User: The target is a cyanovirin-N domain-containing protein from Teratosphaeriaceae.

Target sequence: MHFTTPTLLLALAATLNASAIPSFTTILPPSALLAADYPNAVHCGQKNPAVNMAIDNFCNRENGHGQLANNLTIGTPWARNGVTHDGFRVSITGPNCPGNSRWVPAEYCNAQFHYLCAVRGGPMGAGEMEFGASGCQEWKIERL

Starting minibinder: MREERKKELAERLERLAEELFETFEIYEKIEDAYYNIKAKMSESDPKRKRRLEELSEMMDDLYEIMNEIQAEIREVKRQLRELD

Modelled complex:
Amino acid sequence: MHFTTPTLLLALAATLNASAIPSFTTILPPSALLAADYPNAVHCGQKNPAVNMAIDNFCNRENGHGQLANNLTIGTPWARNGVTHDGFRVSITGPNCPGNSRWVPAEYCNAQFHYLCAVRGGPMGAGEMEFGASGCQEWKIERL
Amino acid sequence: MREERKKELAERLERLAEELFETFEIYEKIEDAYYNIKAKMSESDPKRKRRLEELSEMMDDLYEIMNEIQAEIREVKRQLRELD
Repeated sequence: MHFTTPTLLLALAATLNASAIPSFTTILPPSALLAADYPNAVHCGQKNPAVNMAIDNFCNRENGHGQLANNLTIGTPWARNGVTHDGFRVSITGPNCPGNSRWVPAEYCNAQFHYLCAVRGGPMGAGEMEFGASGCQEWKIERL
Repeated sequence: MREERKKELAERLERLAEELFETFEIYEKIEDAYYNIKAKMSESDPKRKRRLEELSEMMDDLYEIMNEIQAEIREVKRQLRELD
């Protein structure tokens, strides 16, 4: 009775856990997040106006010509340092991303952070989540 | 009228979101090809420079298209804010 059955079940469970790495199945289509960006931005602002302001300042910068920038380059000190507003910081790092000049469209920045704040984040909108084809980009909303 | 404008703007945002996604997906494939050539072709191979320049020109064209789509997305979002 004490021979083998519990050991076999543990081995099968360990094998299934080790062989099923679902991280690549959590990559969301950016078009769905873009389409939902307006309601997510509203919800994020209701949840925590400070986080929504940090997202706005981070994703909607002006270039050197007084126009909104059309992209964010991941891997710059600016993206890693992020933007802070009222005790909340928004930043993107890519410790495992190839190269230092990867970028995203600015509207992906808005949509993905608003989704993180409104849907995935805690009660104050703080959280983190991975984006990019390999999940190499770490998107963070931190309470400081 | 207000509800019809909001529905029209939401539908336009969906279309623009698909256009931006499709354009950026193509851009990423070209960018991957660019970095593969940069990493794998010898710097002494005369075709390397030409291939990188061709891919760079395609990326520049797609980048301009994405800028136009994003400007439209920003305008749609601005109009939605004014209706609320």

All structures and binding effects here are computed predictions, not experimental measurements.

The first candidate is Tyr63Arg. Binder Tyr63 hydrogen-bonds to target Asn71 and lies against both it and Trp103. What happens?

Reply: Predicted binding is stronger, so this becomes the parent. Arg63 keeps only the Trp103 contact, while binder Glu31 now touches target Arg102 and hydrogen-bonds to the Trp103 backbone. Arginine's flat, charged tip suits an aromatic ring, which may contribute.

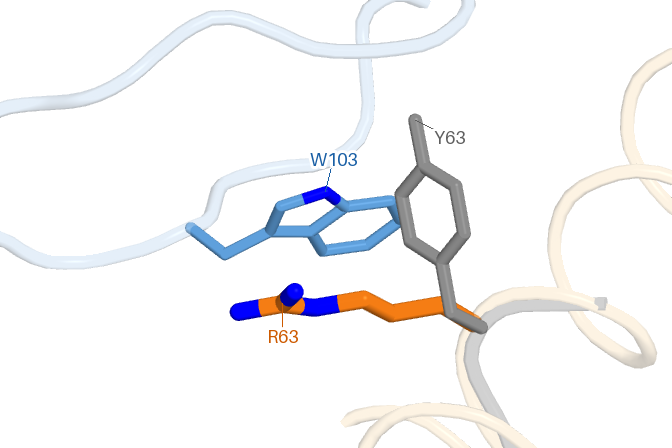
Tyr63Arg beside target Trp103, with the old side chain gray, the new one orange and target residues blue. These views use one predicted model apiece and draw its polar contacts as dashes; the text counts only contacts that most of the models share.

User: Next come Glu18Phe, Glu25Lys, Met58Leu and Arg74Lys. Glu18 grazes target Ser31, and Glu25 and Met58 have no steady partner. Arg74 hydrogen-bonds to target Asn70 and the Ala69 backbone, and forms a salt bridge with Glu107.

Reply: This candidate is inferior by the score. The binder shifts, Leu58 reaches target Leu12, and Lys74 retains only the Asn70 bond. Lysine cannot bridge as many partners as arginine, a possible cost, though the other swaps may share responsibility.

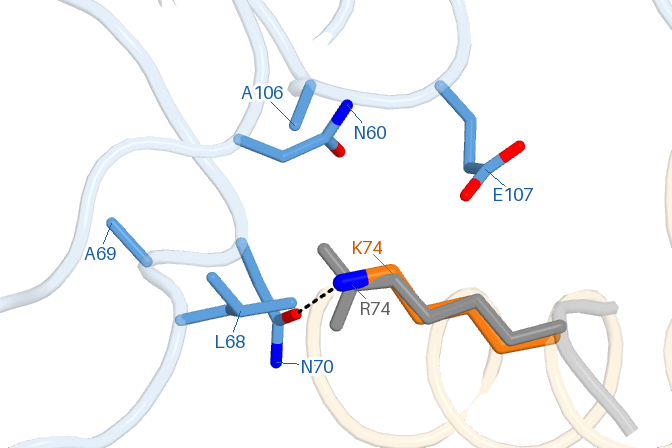
Arg74Lys with target Ala69, Asn70 and Glu107.

User: What about Phe24Leu? In the first helix, Phe24 rests on target Trp103, Val104, Pro105 and Tyr108.

Reply: The swap is expected to hurt. Leu24 holds Pro105 and Tyr108 but loses the other two, and binder Tyr35 gives up a bond to the target's Ser101 backbone. Reduced packing may be the cost in this parent, without implying that the position always needs a ring.

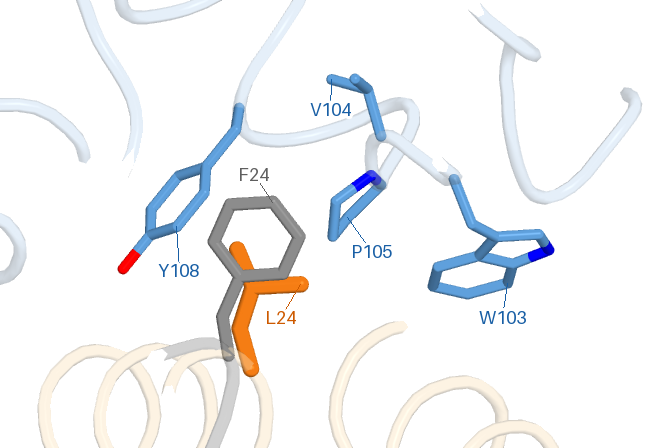
Phe24Leu with target Trp103, Val104, Pro105 and Tyr108.

User: And Phe21Leu, where the ring sits against Pro30 and Ser31 in a target helix?

Reply: It is predicted to be harmless, with no real gain, so the parent stays. Leu21 keeps both contacts and adds a backbone hydrogen bond with target Tyr108. A smaller nonpolar group apparently covers this patch adequately.

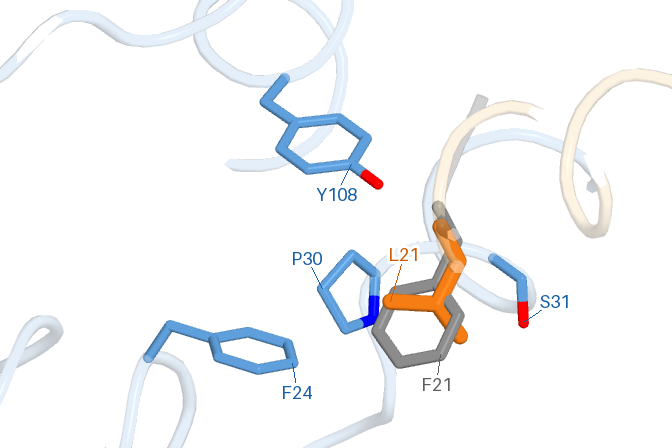
Phe21Leu with target Pro30, Ser31 and Tyr108.

User: Now take Phe24Ile with Lys29Tyr. Phe24 has the same four partners, and Lys29 touches target Leu16.

Reply: The predicted effect is strongly negative. The binder moves, Ile24 touches only Pro105 and Tyr108 on the target, and Tyr29 finds no lasting partner. Thinner packing at either position could be responsible.

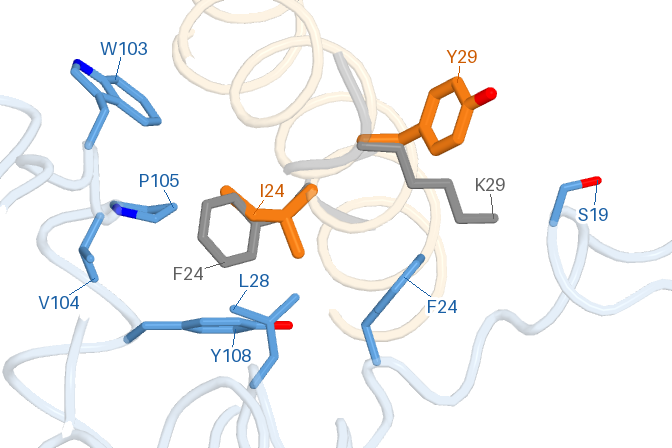
Phe24Ile and Lys29Tyr, with target residues including Trp103, Pro105 and Tyr108.

User: How do Ile30Leu and Gln70Trp fare? Ile30 has no steady target contact. Binder Gln70, in the second helix, hydrogen-bonds to the backbone of target Asn70, Ala106 and Glu107, and rests against Pro105 and Glu107.

Reply: They are expected to hurt badly. The candidate has no reliably predicted placement, so its contacts are unknown. Tryptophan may be too bulky for glutamine's niche, although Ile30Leu is not tested separately.

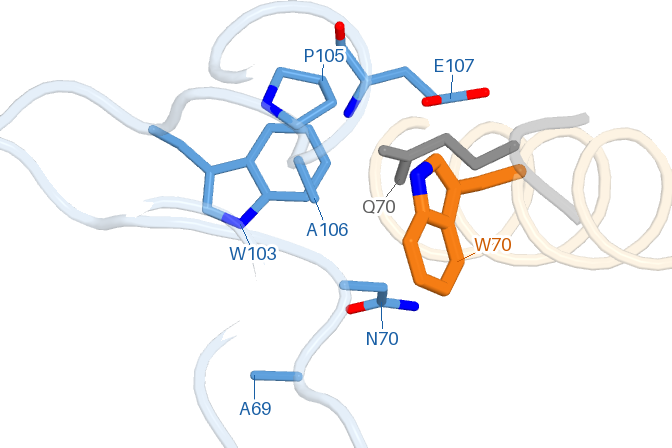
Gln70Trp with target Asn70, Pro105, Ala106 and Glu107.

User: Consider Ala17Trp, Leu20Phe, Phe24Leu and Arg63Ile. On the target, Ala17 touches Ser31 and Leu34, Leu20 touches Leu34 and Tyr108, Phe24 covers Trp103 through Pro105 plus Tyr108, and Arg63 meets Trp103.

Reply: Predicted binding is far weaker, and the binder's position is again uncertain. Phe24Leu is already unfavorable alone, and two new rings on the same helix face might add crowding.

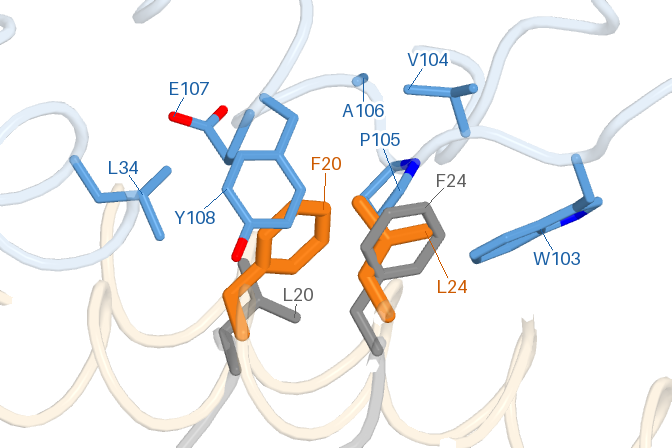
Phe24Leu and Leu20Phe with target Leu34, Trp103, Pro105 and Tyr108.

User: What about Phe24Asn with Tyr27His? Phe24 covers that same patch, and Tyr27 leans on target Trp103.

Reply: The pair is predicted to be helpful and is carried forward. Asn24 touches target Pro105 and Tyr108, while His27 stays on Trp103. The binder shifts: its Glu18 bonds to target Ser31 and its Asp32 and Tyr35 reach Pro98, though Leu20 leaves target Leu34. The smaller side chains may permit a better overall seating, but neither can be credited alone.

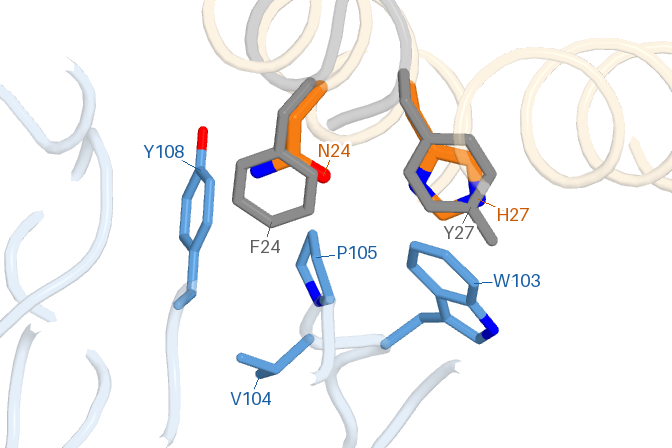
Phe24Asn and Tyr27His with target Trp103, Val104, Pro105 and Tyr108.

User: Next are Leu13Gln, Glu14Lys, Glu25Arg and Gln70Leu. Leu13 brushes target Leu34 and Ala35, Glu14 brushes Ala35, and Glu25 brushes Ala133. Gln70 has its three bonds to the target backbone.

Reply: This candidate is far inferior by the score. The first three positions lose their faint contacts, and binder Glu18 loses its bond to target Ser31. Leu70 lies against target Asn70, Pro105 and Glu107, but its side chain cannot hydrogen-bond, which plausibly accounts for part of the drop.

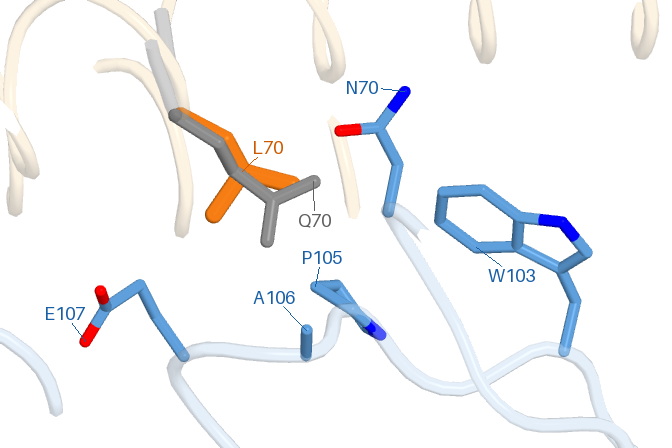
Gln70Leu with target Asn70, Pro105, Ala106 and Glu107.

User: And Ala17Phe, Glu28Asp, Arg63Met and Gln70Ile? Ala17 touches target Ser31 and Leu34, Glu28 pairs with target Arg102 and bonds to the Ala133 backbone, Arg63 meets Trp103, and Gln70 makes those same backbone bonds.

Reply: The predicted effect is neutral, and the parent stays. Phe17 adds target Ala35, Asp28 keeps the Arg102 salt bridge, and Met63 stays on Trp103. Ile70 touches only target Asn70, and binder Lys77 loses its salt bridges. Extra packing and new hydrogen bonds from binder Asn67 and Arg74 may compensate, so Gln70 is not indispensable in every setting.

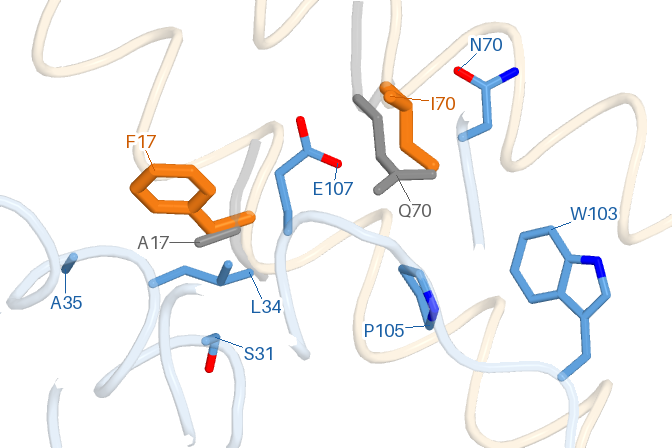
Gln70Ile and Ala17Phe with target Ser31, Leu34, Ala35 and Asn70.

User: What does Asn24Gln do alone? Asn24 sits against target Pro105 and Tyr108.

Reply: It is predicted to be harmful. Gln24 has the same partners, so the contacts do not explain the loss. The longer amide may simply fit less comfortably.

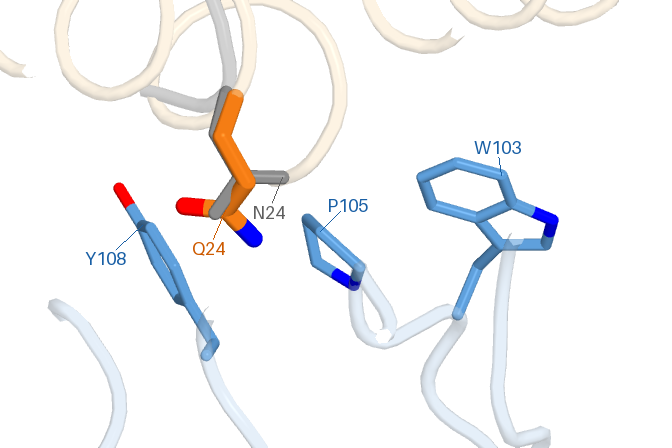
Asn24Gln with target Trp103, Pro105 and Tyr108.

User: Take Gln70Asp with Arg74Met. Gln70 bonds to the backbone of target Asn70, Ala106 and Glu107, while Arg74 bonds to Ala69 and Asn70 and pairs with Glu107.

Reply: Predicted binding is much weaker. Asp70 keeps the bonds to target Ala106 and Glu107 but loses Asn70, and Met74 merely rests on Glu107. Adding a negative charge beside that glutamate while removing a positive one is probably unfavorable.

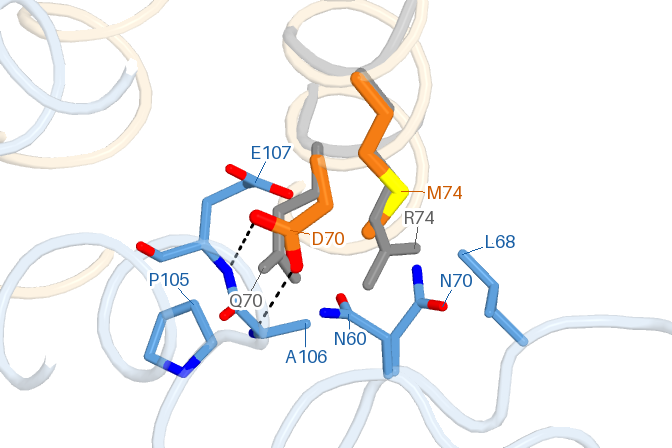
Gln70Asp and Arg74Met with target Asn70, Ala106 and Glu107.

User: How about Asn24Ser and Lys77Glu? Asn24 touches target Pro105 and Tyr108, and Lys77 forms salt bridges with target Asp37 and Glu107.

Reply: The predicted effect is heavily negative, and no dependable binding arrangement emerges. Glu77 would face two acidic residues, making repulsion a likely cause, though serine may also cover too little at position 24.

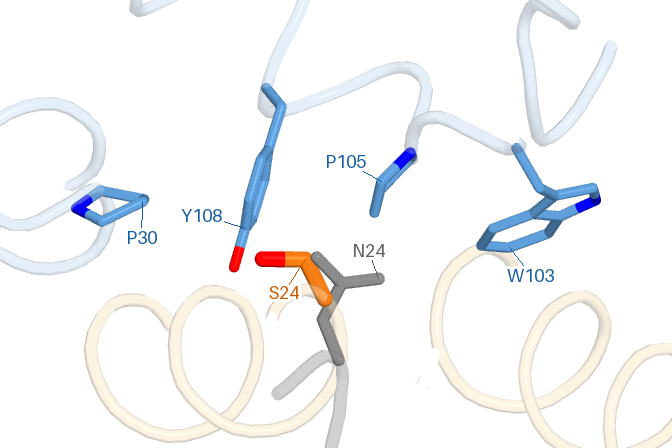
Asn24Ser with target Trp103, Pro105 and Tyr108.

User: Next come Ala17Ile, Glu18Lys, Phe21Val and Ile73Met. On the target, Ala17 touches Ser31 and Leu34, Glu18 bonds to Ser31, Phe21 touches Pro30, and Ile73 touches Glu107.

Reply: This candidate is superior by the score and becomes the parent. As the binder shifts, Ile17 adds target Ala35, Val21 covers Pro30 and Ser31, Met73 stays on Glu107, and Lys18 has no steady partner. Binder Leu20 gains Glu107, while Arg74 loses its salt bridge. A closer nonpolar fit along the target helix may outweigh the lost polar contacts, but no single swap is isolated.

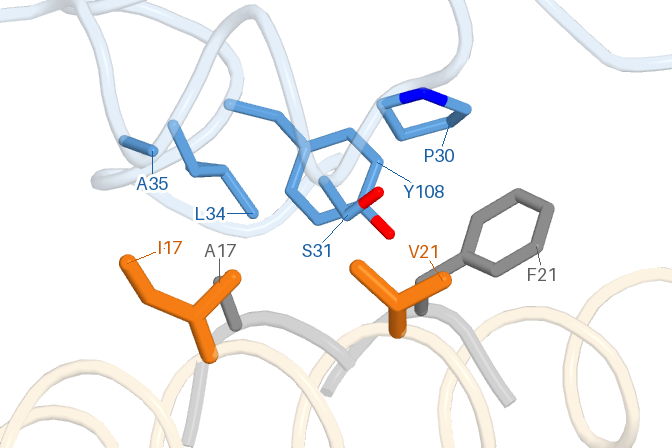
Phe21Val and Ala17Ile with target Pro30, Ser31, Leu34 and Ala35.

User: What about Leu20Ser, Asp32Trp, Asn67Leu and Gln70Leu? Leu20 lies on target Glu107 and Tyr108, Asp32 pairs with target Arg102, Asn67 touches target Asn70, and Gln70 has its backbone bonds.

Reply: They are expected to hurt greatly. The binder shifts, Ser20 hydrogen-bonds to target Tyr108, and Leu67 adds Trp103. Trp32 reaches target Pro22, Phe24, Pro98 and Ala133, while Leu70 keeps only packing on Pro105 and Glu107. The new contacts apparently cannot repay the loss of leucine's packing, aspartate's salt bridge and glutamine's bonds together.

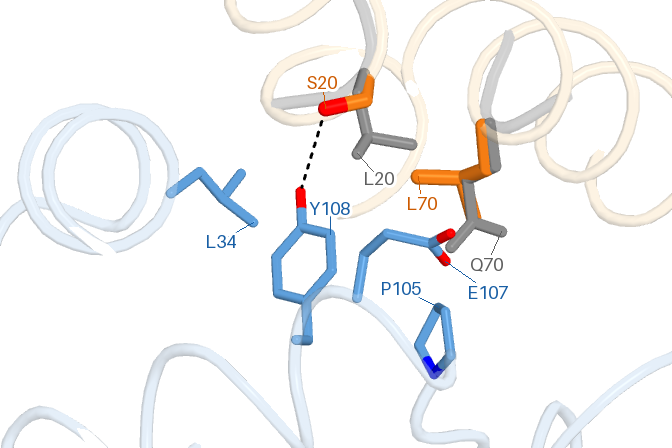
Gln70Leu and Leu20Ser with target Pro105, Glu107 and Tyr108.

User: And Tyr35Phe? Binder Tyr35 lies on target Pro98, Gly99 and Ser101, and hydrogen-bonds to Ser101.

Reply: Predicted binding is essentially unchanged, so the parent stays. Phe35 covers the same three loop residues without the hydrogen bond, suggesting that the hydroxyl contributes little.

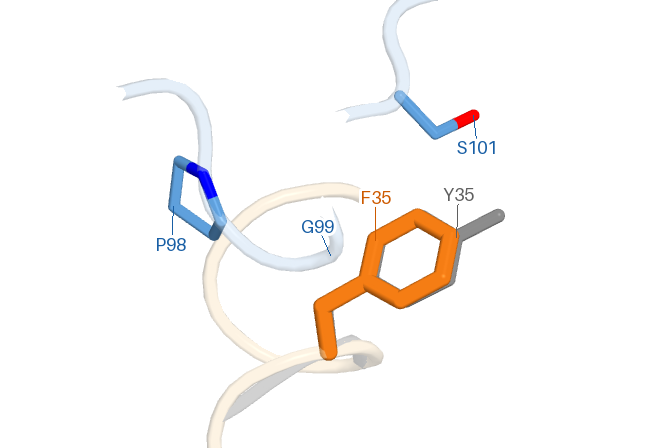
Tyr35Phe with target Pro98, Gly99 and Ser101.

User: What about His27Phe with Tyr35Lys? His27 rests on target Trp103, and Tyr35 on that same loop.

Reply: The pair is predicted to be harmful. Phe27 keeps Trp103. Lys35 bonds to the target's Ser101 backbone but loses the loop packing and brings a positive charge near target Arg102. That is the likelier cause, although His27Phe may contribute.

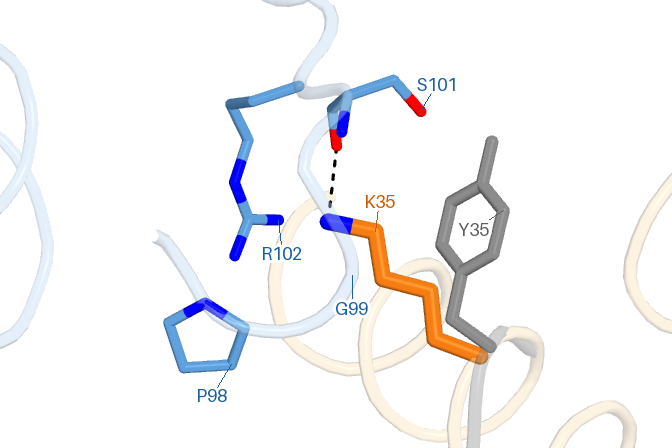
Tyr35Lys with target Pro98, Gly99, Ser101 and Arg102.

User: Which design is best overall?

Reply: It is the parent carrying Tyr63Arg, Phe24Asn, Tyr27His, Ala17Ile, Glu18Lys, Phe21Val and Ile73Met. Its predicted binding is far stronger than the starting design's, and its interface is modelled with confidence.

Final sequence: MREERKKELAERLERLIKELVETNEIHEKIEDAYYNIKAKMSESDPKRKRRLEELSEMMDDLREIMNEIQAEMREVKRQLRELD

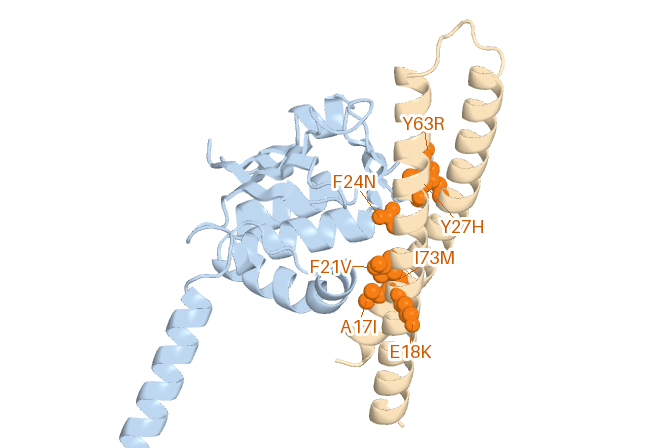
The final complex, with the target pale blue, the binder pale orange and side chains that differ from the start as orange spheres.

User: What does this target want from a binder?

Reply: The predictions favor medium-sized nonpolar side chains at binder positions 17, 20 and 21, covering the target helix from Pro30 to Ala35 along with Tyr108. At position 24, against target Pro105 and Tyr108, they favor asparagine in combination with His27. Target Trp103 gathers binder His27, Met66 and Arg63, and arginine outperforms tyrosine at 63.

Further along the first helix, the favored design has acidic Glu31 and Asp32 near target Arg102, and a tyrosine or phenylalanine ring at 35 over the target's Pro98 loop. On the second helix, Gln70 bonds to the target backbone, Arg74 to target Asn70, and Met73 and Lys77 meet target Glu107 through packing and charge.

The predictions argue against acids near target Asp37 and Glu107, lysine near target Arg102, and leucine or glutamine at binder position 24. Replacing binder Gln70 is risky, since all but one such candidate fare far worse. Much of this rests on combined swaps, so it supports the overall pattern more firmly than any one residue.